# Nanobody design against Alkalihalobacillus thioredoxin

Target, thioredoxin from Alkalihalobacillus: MSKIQEIQTLKQWEEIYMKSAERKAIILKYNEHCVICQRAYSEFEKFFSQYDKENVDVYIIDVVRSKPVSKQVANDLEVTHQSPQLIIMKDFDSVWCDNHQSIELKNIQAGSRKIS

Starting nanobody binder (numbered sequentially, not by an antibody scheme): QVQLQESGGGLVQAGGSLRLSCAASGSVSGITNMGWYRQAPGKEREFVATIIRGDRIYYADSVKGRFTISRDNAKNTVYLQMNSLKPEDTAVYYCAVKVRIGDDPFDKERYWGQGTQVTVSS

Folding the sequences together gives this model.
């Protein structure tokens, strides 16, 4: 069973982005002090507790503490920054994005089926 | 629709060099990514190198320092200069591009070339 990993540095992001050539990723951008973000994180954890795909990695980014990473992700994936924001990445591109209150278990499950 | 034509493969001794080319034609204005993948017999296709929007370049660890990807935008052509070739580099090399379809950033299609054989003898 994989675990949720935090992306804190640009070097970590570069390695993850490069690995997307062969691995898929689900990434939650959030701010732990924001109520909408806390709900999104709770829904994300529910999804992760039920999710077990060996070629899919699961990440979080604190958009305040790791702002340079958050900006670089938006640039690399061409997804306008939002918080909270869930991004599903495959082969150097985003293939699904949910923002704010749309980040809930059923929508995360729907997005995850795009990378099965 | 995009068509890809690879060239430049062949047989070379270990330590040698080859230069692959991939020319894109058709609806090329929407190309966002141009890159190379390879597939050895009995193995899955693996990433080699890519050029991404804004001229960002990434290489697989196995080829860093030996291979150089470049492009000629006027010709819509991507190149792979392969130096210090090893028998482990033997594979069919595939050009791949991604093209943005319409206004949706998630609507991208990937196109593959037919492949070109690279064989490195020891």
């Amino acid at each position: 069973m994989s675990k949720i990993q935090e992306i804190q540095t640009l070097k970590q992001w570069e390695e993850i982005y490069m690995k997307s050539a062969e691995r898929k990723a689900i990434i939650l951008k959030y701010n732990e002090h924001c109520v909408i973000c806390q709900r999104a994180y709770s829904e994300f954890e529910k999804f992760f507790s039920q999710y077990d795909k060996e070629n899919v990695d699961v990440y979080i980014i604190d958009v305040v503490r790791s702002k340079p990473v958050s900006k670089q992700v938006a640039n690399d994936l061409e997804v306008t920054h939002q918080s909270p924001q869930l991004i599903i990445m495959k082969d150097f591109d985003s293939v699904w994005c949910d923002n704010h209150q749309s980040i809930e278990l059923k929508n995360i499950q729907a997005g995850s089926r795009k990378i099965s | 629709q995009v068509q890809l034509q690879e060239s430049g493969g062949g047989l070379v001794q270990a330590g040698g060099s080859l230069r692959l080319s991939c020319a894109a034609s058709g609806s090329v204005s929407g190309i966002t990514n141009m890159g190379w993948y390879r597939q050895a017999p009995g193995k899955e296709r693996e990433f080699v190198a890519t050029i991404i929007r804004g001229d960002r370049i990434y290489y697989a660890d196995s080829v860093k320092g030996r291979f150089t990807i470049s492009r000629d935008n006027a010709k819509n052509t991507v190149y792979l200069q392969m130096n210090s070739l090893k028998p482990e580099d033997t594979a069919v090399y595939y050009c791949a591009v991604k093209v943005r379809i319409g206004d949706d950033p998630f609507d991208k299609e990937r196109y593959w070339g037919q492949g070109t054989q690279v064989t490195v003898s020891s």

Binding was never measured; all structures and outcomes here were computed predictions.

## CDR contacts with the target's acidic residues and strand

The first candidate changed binder Arg56 to Lys and Phe106 to Tyr. Arg56 had formed a salt bridge with target Asp76, and Phe106 had lain along the target strand from Ser94 to Cys97. Our model estimated that binding hardly changed, so the starting design remained the current lead. Lys56 kept the bridge and Tyr106 lost only Trp96, consistent with two conservative swaps.

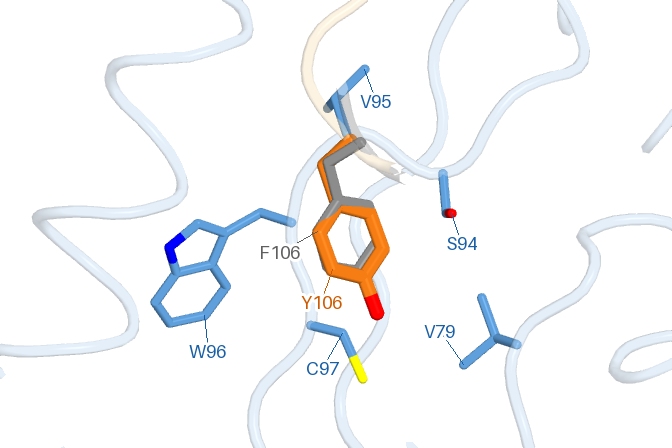
Phe106 to Tyr beside target Ser94 to Cys97, with the old side chain gray, the new one orange and target residues blue. Dashes in these pictures mark polar contacts in a single prediction; the text goes by what most predictions agree on, which may be fewer bonds.

Next came Asn33 to Asp, Arg53 to Lys and Asp55 to Gly. Asn33 had grazed target Phe92 and Asp93, and Asp55 had no steady contact. Arg53 had bridged target Glu78 and Asp93 and hydrogen-bonded to the Asp76 backbone. This binder was predicted to grip worse. Lys53 only brushed Glu78 and Asp33 sat near the like-charged Asp93, probably weakening charge pairing.

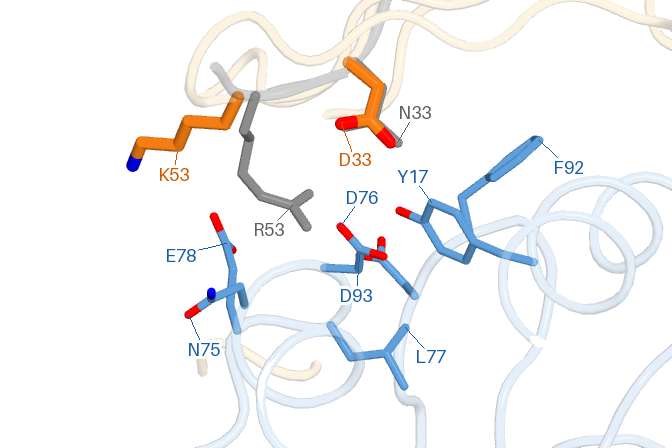
Arg53 to Lys and Asn33 to Asp near target Asp76, Glu78 and Asp93.

Arg56 to Trp and Lys108 to Leu replaced binder residues that had bridged target Asp76 (Arg56) and Glu78 and Asp93 (Lys108). Under these mutations, predicted binding was much worse. No reliable pose emerged, perhaps because hydrophobic side chains could not satisfy those carboxylates.

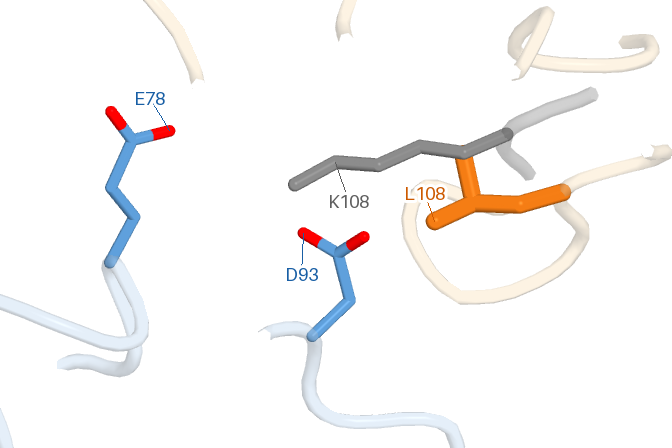
Lys108 to Leu near target Glu78 and Asp93.

Lys98 to Tyr altered the CDR3 partner of target Asp91 and Asp93, while Phe106 to Trp enlarged the ring on the target strand. Modelled binding afterwards was reduced. Tyr98 hydrogen-bonded to Asp91 but offered no salt bridges, and Trp106 missed Val95; either could have contributed.

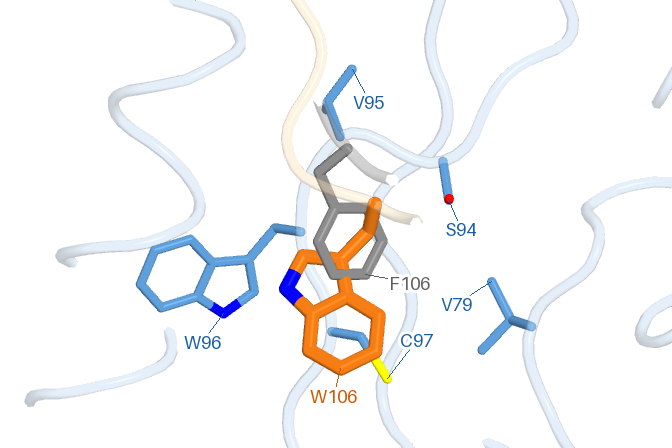
Phe106 to Trp beside target Ser94 to Cys97.

Asn33 to Val and Arg53 to His revisited the light touch on target Phe92 and Asp93 and the bridges to Glu78 and Asp93. The result was predicted to be a far looser binder than the current lead. Val33 made no steady contact, and His53 hydrogen-bonded to Glu78 without salt bridges, though these changes did not clearly explain so large a drop.

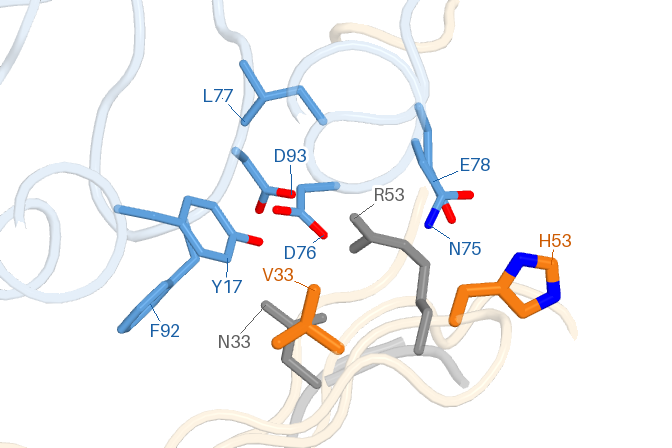
Arg53 to His and Asn33 to Val near target Glu78, Phe92 and Asp93.

Arg53 to Ser shortened that bridging side chain, and Pro105 to Val changed a CDR3 residue that had skimmed target Glu78. Our model estimated about the same binding. Ser53 lost its contacts while Val105 packed against Glu78. Either that packing compensated or Arg53 mattered less than its contacts suggested.

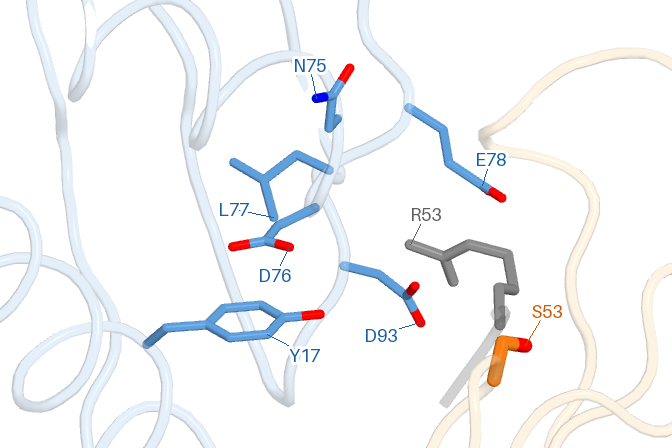
Arg53 to Ser near target Asp76, Glu78 and Asp93.

Tyr58 to Asp and Phe106 to Ile replaced two binder rings, the first covering target Glu14, Tyr17, Met18 and Phe92, the second the strand. The predicted grip was far worse, with no dependable pose. A carboxylate plausibly suited the largely hydrophobic patch poorly, and Ile lacked a flat face for the strand.

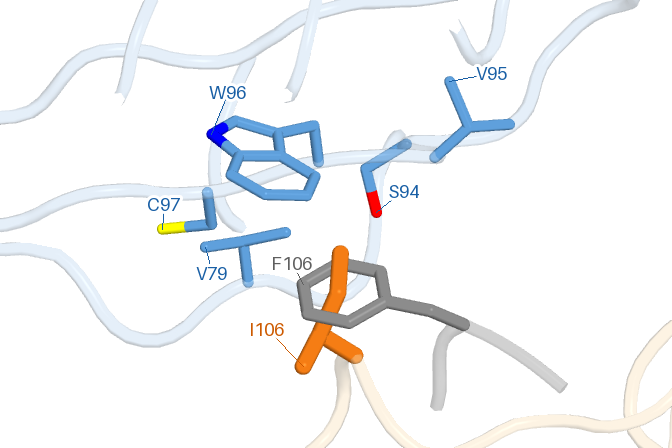
Phe106 to Ile beside target Ser94 to Cys97.

Another candidate combined Asn33 to Asp, Gly54 to Asp and Arg110 to Lys. Asn33 had grazed target Phe92 and Asp93, Gly54 had no steady partner, and Arg110 had bridged target Asp91. Predicted binding was better, and this became the current lead. Lys110 kept the bridge, Asp54 made no steady contact and Asp33 again neighboured Asp93. Elsewhere, binder Phe47 traded target Phe92 for Glu22, Arg53 bonded to the Phe92 backbone and Phe106 reached Val79. A small reseating may have helped, but no single mutation could be credited.

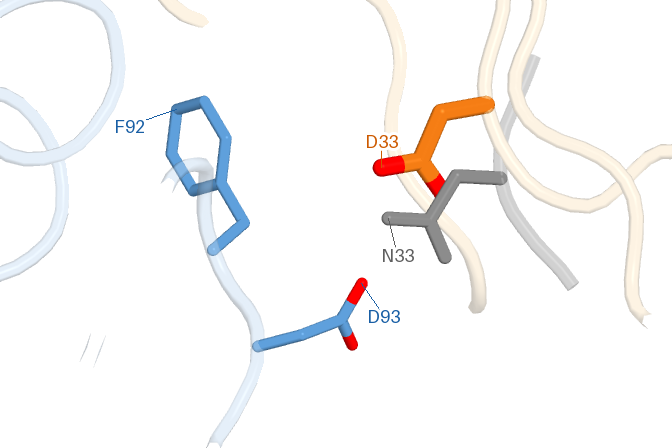
Asn33 to Asp near target Phe92 and Asp93.

## CDR2 and its neighbours around target Tyr17, Glu78 and Phe92

On this lead, Arg53 to Asn and Arg56 to Tyr were tried. Arg53 had bridged target Glu78 and Asp93 and hydrogen-bonded to Tyr17 and two backbone sites; Arg56 had bridged Asp76. Computed binding was sharply reduced, and no pose was trustworthy. Removing two positive charges facing an acidic surface was a likely cause.

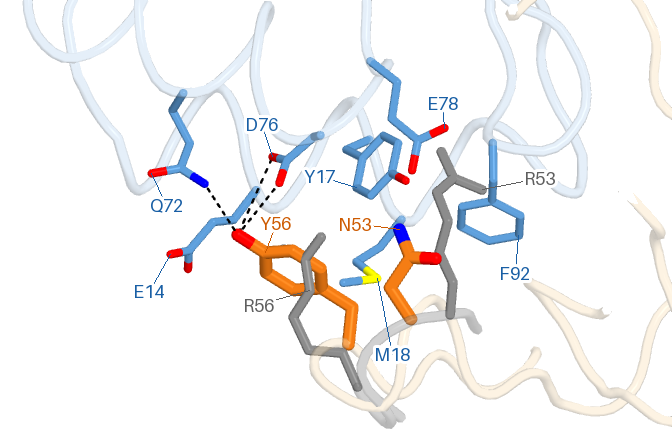
Arg53 to Asn and Arg56 to Tyr near target Tyr17, Asp76 and Glu78.

Ile52 to Asn, Arg53 to Trp and Phe106 to Tyr involved the packing on target Tyr17 and Phe92, the Arg53 polar network, and the packing on target Val79 and Ser94. The binder was predicted to be much looser than the current lead and found no convincing pose. Tyr106 had been tolerated earlier, so suspicion fell on the lost hydrophobic contact at 52 or the bulk at 53.

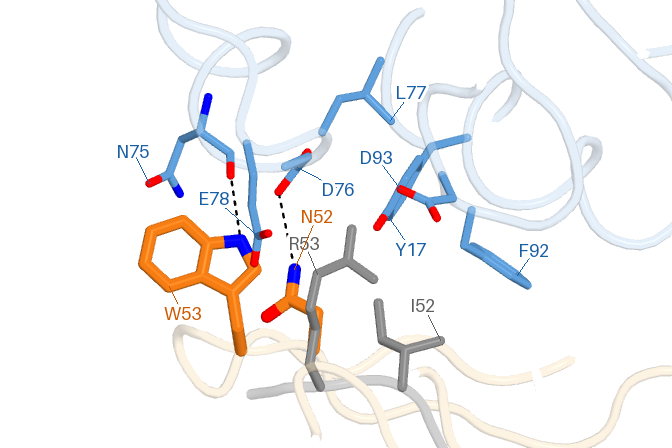
Arg53 to Trp and Ile52 to Asn near target Tyr17, Glu78 and Phe92.

Asp33 to Phe removed a like charge near target Asp93, and Lys108 to Asn changed the partner of Glu78 and Asp93. Our model estimated greatly diminished binding. Phe33 packed on target Phe92, but Asn108 barely reached either acid. Losing those bridges probably outweighed the new packing.

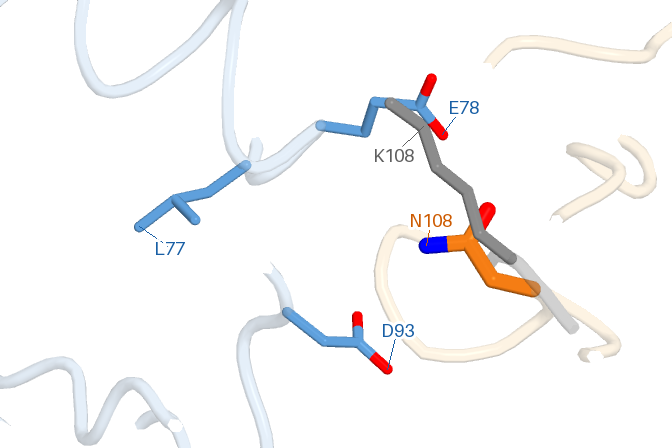
Lys108 to Asn near target Glu78 and Asp93, with the old binder laid onto the new pose.

Arg53 to Lys, within the network around target Tyr17, Glu78 and Asp93, came with Asp55 to Gly and Ile101 to Thr, at positions without steady contacts. The predicted grip was about the same, and the lead stood. Lys53 kept much of the network, and binder Arg100 took over the Glu78 bridge, apparently compensating.

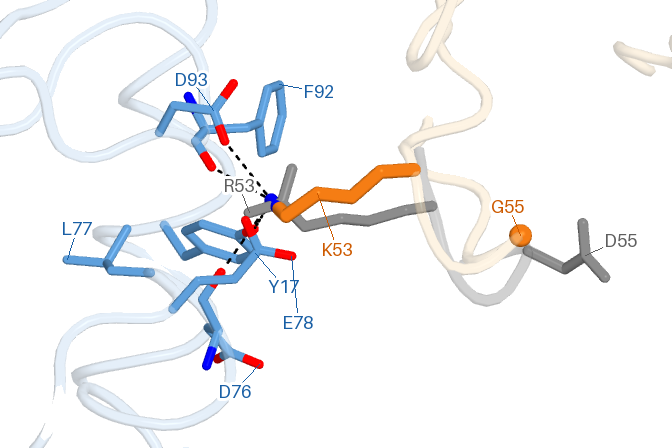
Arg53 to Lys and Asp55 to Gly near target Tyr17, Glu78 and Asp93.

Ile52 to Lys and Tyr58 to Arg changed two residues that had packed on target Tyr17 and Phe92, with Tyr58 also covering Met18 and hydrogen-bonding to Glu14. Modelled binding was worse. Lys52 bridged target Asp93 and Arg58 bridged Glu14 and Asp76, but both left Phe92. Extra salt bridges seemed a poor substitute for that packing.

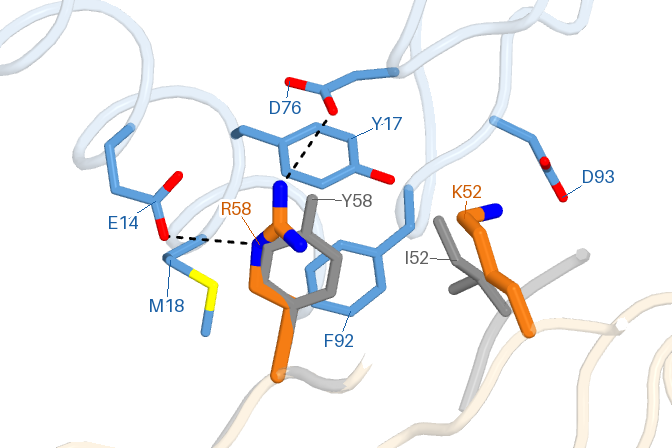
Tyr58 to Arg and Ile52 to Lys near target Glu14, Tyr17 and Phe92, with the old binder laid onto the new pose.

Thr50 to Tyr and Ile52 to Tyr enlarged two binder residues resting on target Phe92, Ile52 also on Tyr17. Predicted binding afterwards was greatly reduced. Tyr50 still met Phe92, whereas Tyr52 left it and contacted Tyr17 and Asp76. Two large rings may have crowded this spot.

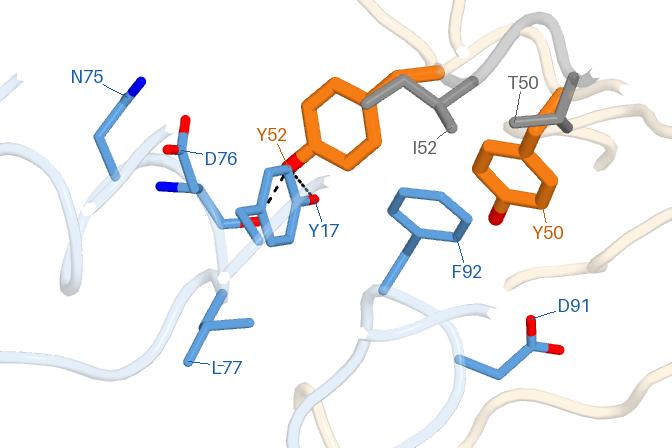
Ile52 to Tyr and Thr50 to Tyr near target Tyr17, Asp76 and Phe92.

Arg53 to Gln and Phe106 to Tyr returned to the bridges with target Glu78 and Asp93 and the packing on Val79 and Ser94. The model made this a looser binder than the current lead. Gln53 scarcely reached Glu78 and Tyr106 kept only Ser94, so both sites thinned without any evident compensation.

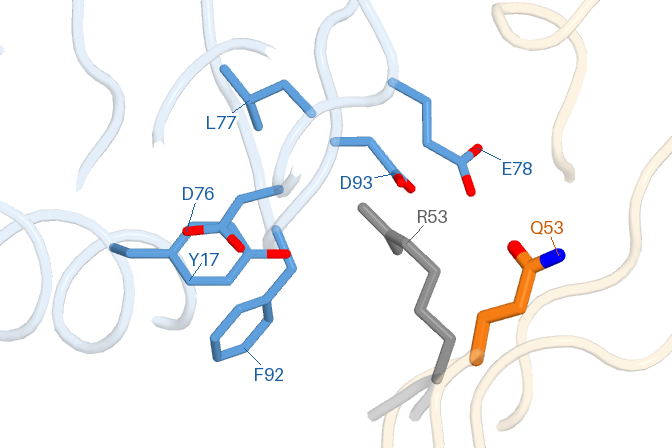
Arg53 to Gln near target Tyr17, Glu78 and Asp93.

Arg56 to Leu and Tyr58 to Leu replaced the partner of target Asp76 and the ring over Glu14, Tyr17, Met18 and Phe92. Our model estimated diminished binding. Both leucines packed on Tyr17, and Leu58 retained Met18 and Phe92, but the Asp76 bridge and Glu14 contact disappeared, probably at a net cost.

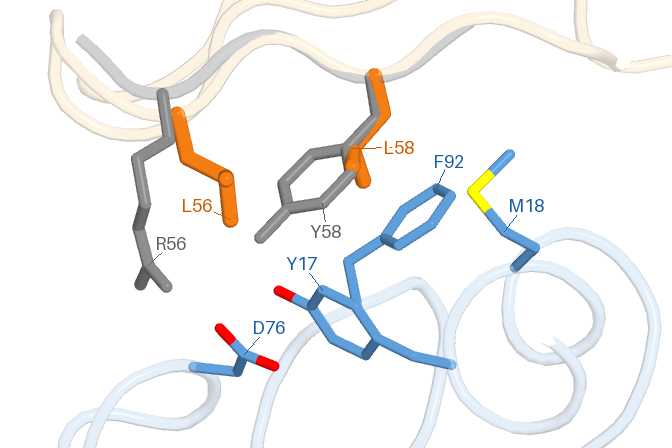
Tyr58 to Leu and Arg56 to Leu near target Tyr17, Met18 and Asp76, with the old binder laid onto the new pose.

Arg53 to Lys, again facing target Tyr17, Glu78 and Asp93, was paired with Asp104 to Ser, at a CDR3 position without steady contact. This binder was predicted to grip better and became the current lead. Lys53 kept the hydrogen bonds and the Asp93 bridge, binder Arg100 bridged Glu78, and Phe106 gained target Trp96. Since Lys53 had brought no gain in other combinations, shedding a negative charge near an acidic target may have helped.

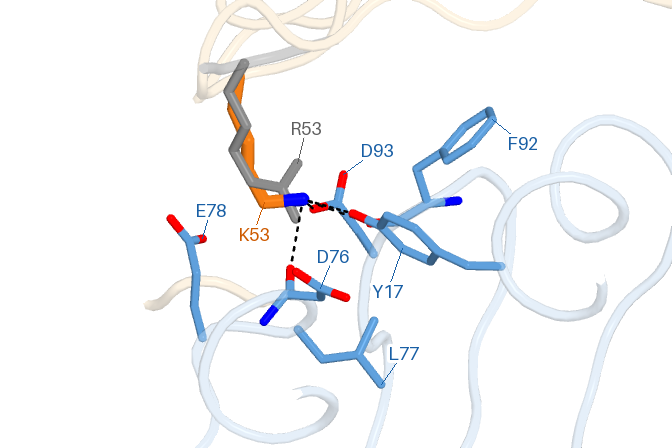
Arg53 to Lys near target Tyr17, Asp76, Glu78 and Asp93.

## The target's helical patch

Tyr58 to Pro replaced the ring over target Glu14, Tyr17, Met18 and Phe92, alongside Ile101 to Thr, which had no steady partner. Predicted binding was better, making this the current lead. Pro58 packed on Met18 and Phe92, binder Arg56 settled against Tyr17 and Met18, and framework Asp61 bridged target Lys19. Thr101 stayed out of contact. Compact proline may have made room for Arg56, although its effect was not isolated.

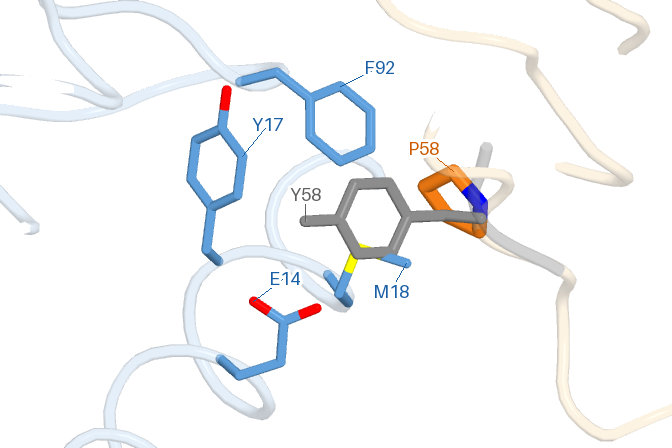
Tyr58 to Pro near target Glu14, Tyr17, Met18 and Phe92.

Thr50 to Ile and Pro58 to Ile changed two binder residues on target Phe92, Pro58 also touching Met18. Computed binding afterwards was greatly reduced. Both isoleucines kept those contacts, but Lys53 lost its bridge to target Asp93 and Arg56 left Met18. The added bulk may have disturbed the seating of CDR2.

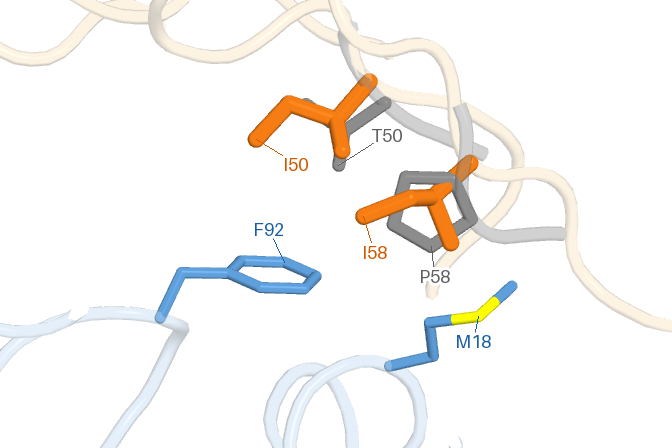
Pro58 to Ile and Thr50 to Ile near target Met18 and Phe92.

## What the target wants from a binder

The best design carried Asn33 to Asp, Arg53 to Lys, Gly54 to Asp, Tyr58 to Pro, Ile101 to Thr, Asp104 to Ser and Arg110 to Lys. It had a confidently modelled interface and was predicted to bind far better than the start.

Its sequence: QVQLQESGGGLVQAGGSLRLSCAASGSVSGITDMGWYRQAPGKEREFVATIIKDDRIPYADSVKGRFTISRDNAKNTVYLQMNSLKPEDTAVYYCAVKVRTGDSPFDKEKYWGQGTQVTVSS

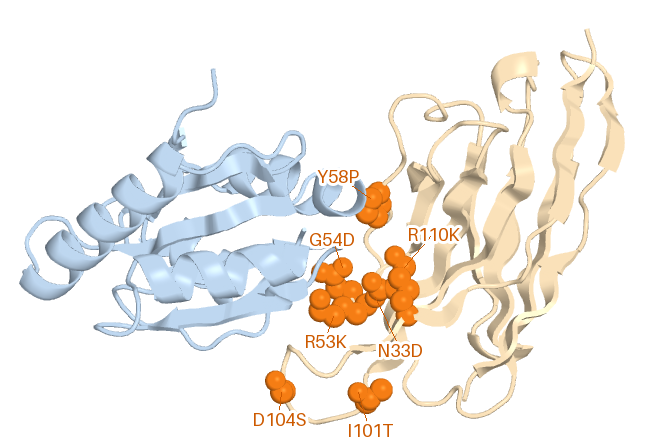
The whole final complex, with the target pale blue, the binder pale orange and side chains that differ from the start as orange spheres.

The predictions favored positive side chains facing target Asp76, Glu78, Asp91 and Asp93, supplied by binder Lys53, Arg56, Lys98, Arg100, Lys108 and Lys110. Every candidate that removed the charge at 56, 98 or 108 fared worse. Position 53 was less strict, tolerating Ser alongside Val105.

Around target Tyr17, Met18 and Phe92, the predictions favored compact packing from binder Thr50, Ile52 and Pro58. Along the target strand they favored Phe106, with Tyr tolerated once. Framework Tyr37, Phe47 and Asp61 added contacts with target Asp91, Ala21 and Glu22, and Lys19, respectively.

Because mutations always came in groups, these preferences remained inferences. They argued against trading salt bridges for hydrophobic contacts, placing charges at 52 and 58, and enlarging the residues at 50 and 52.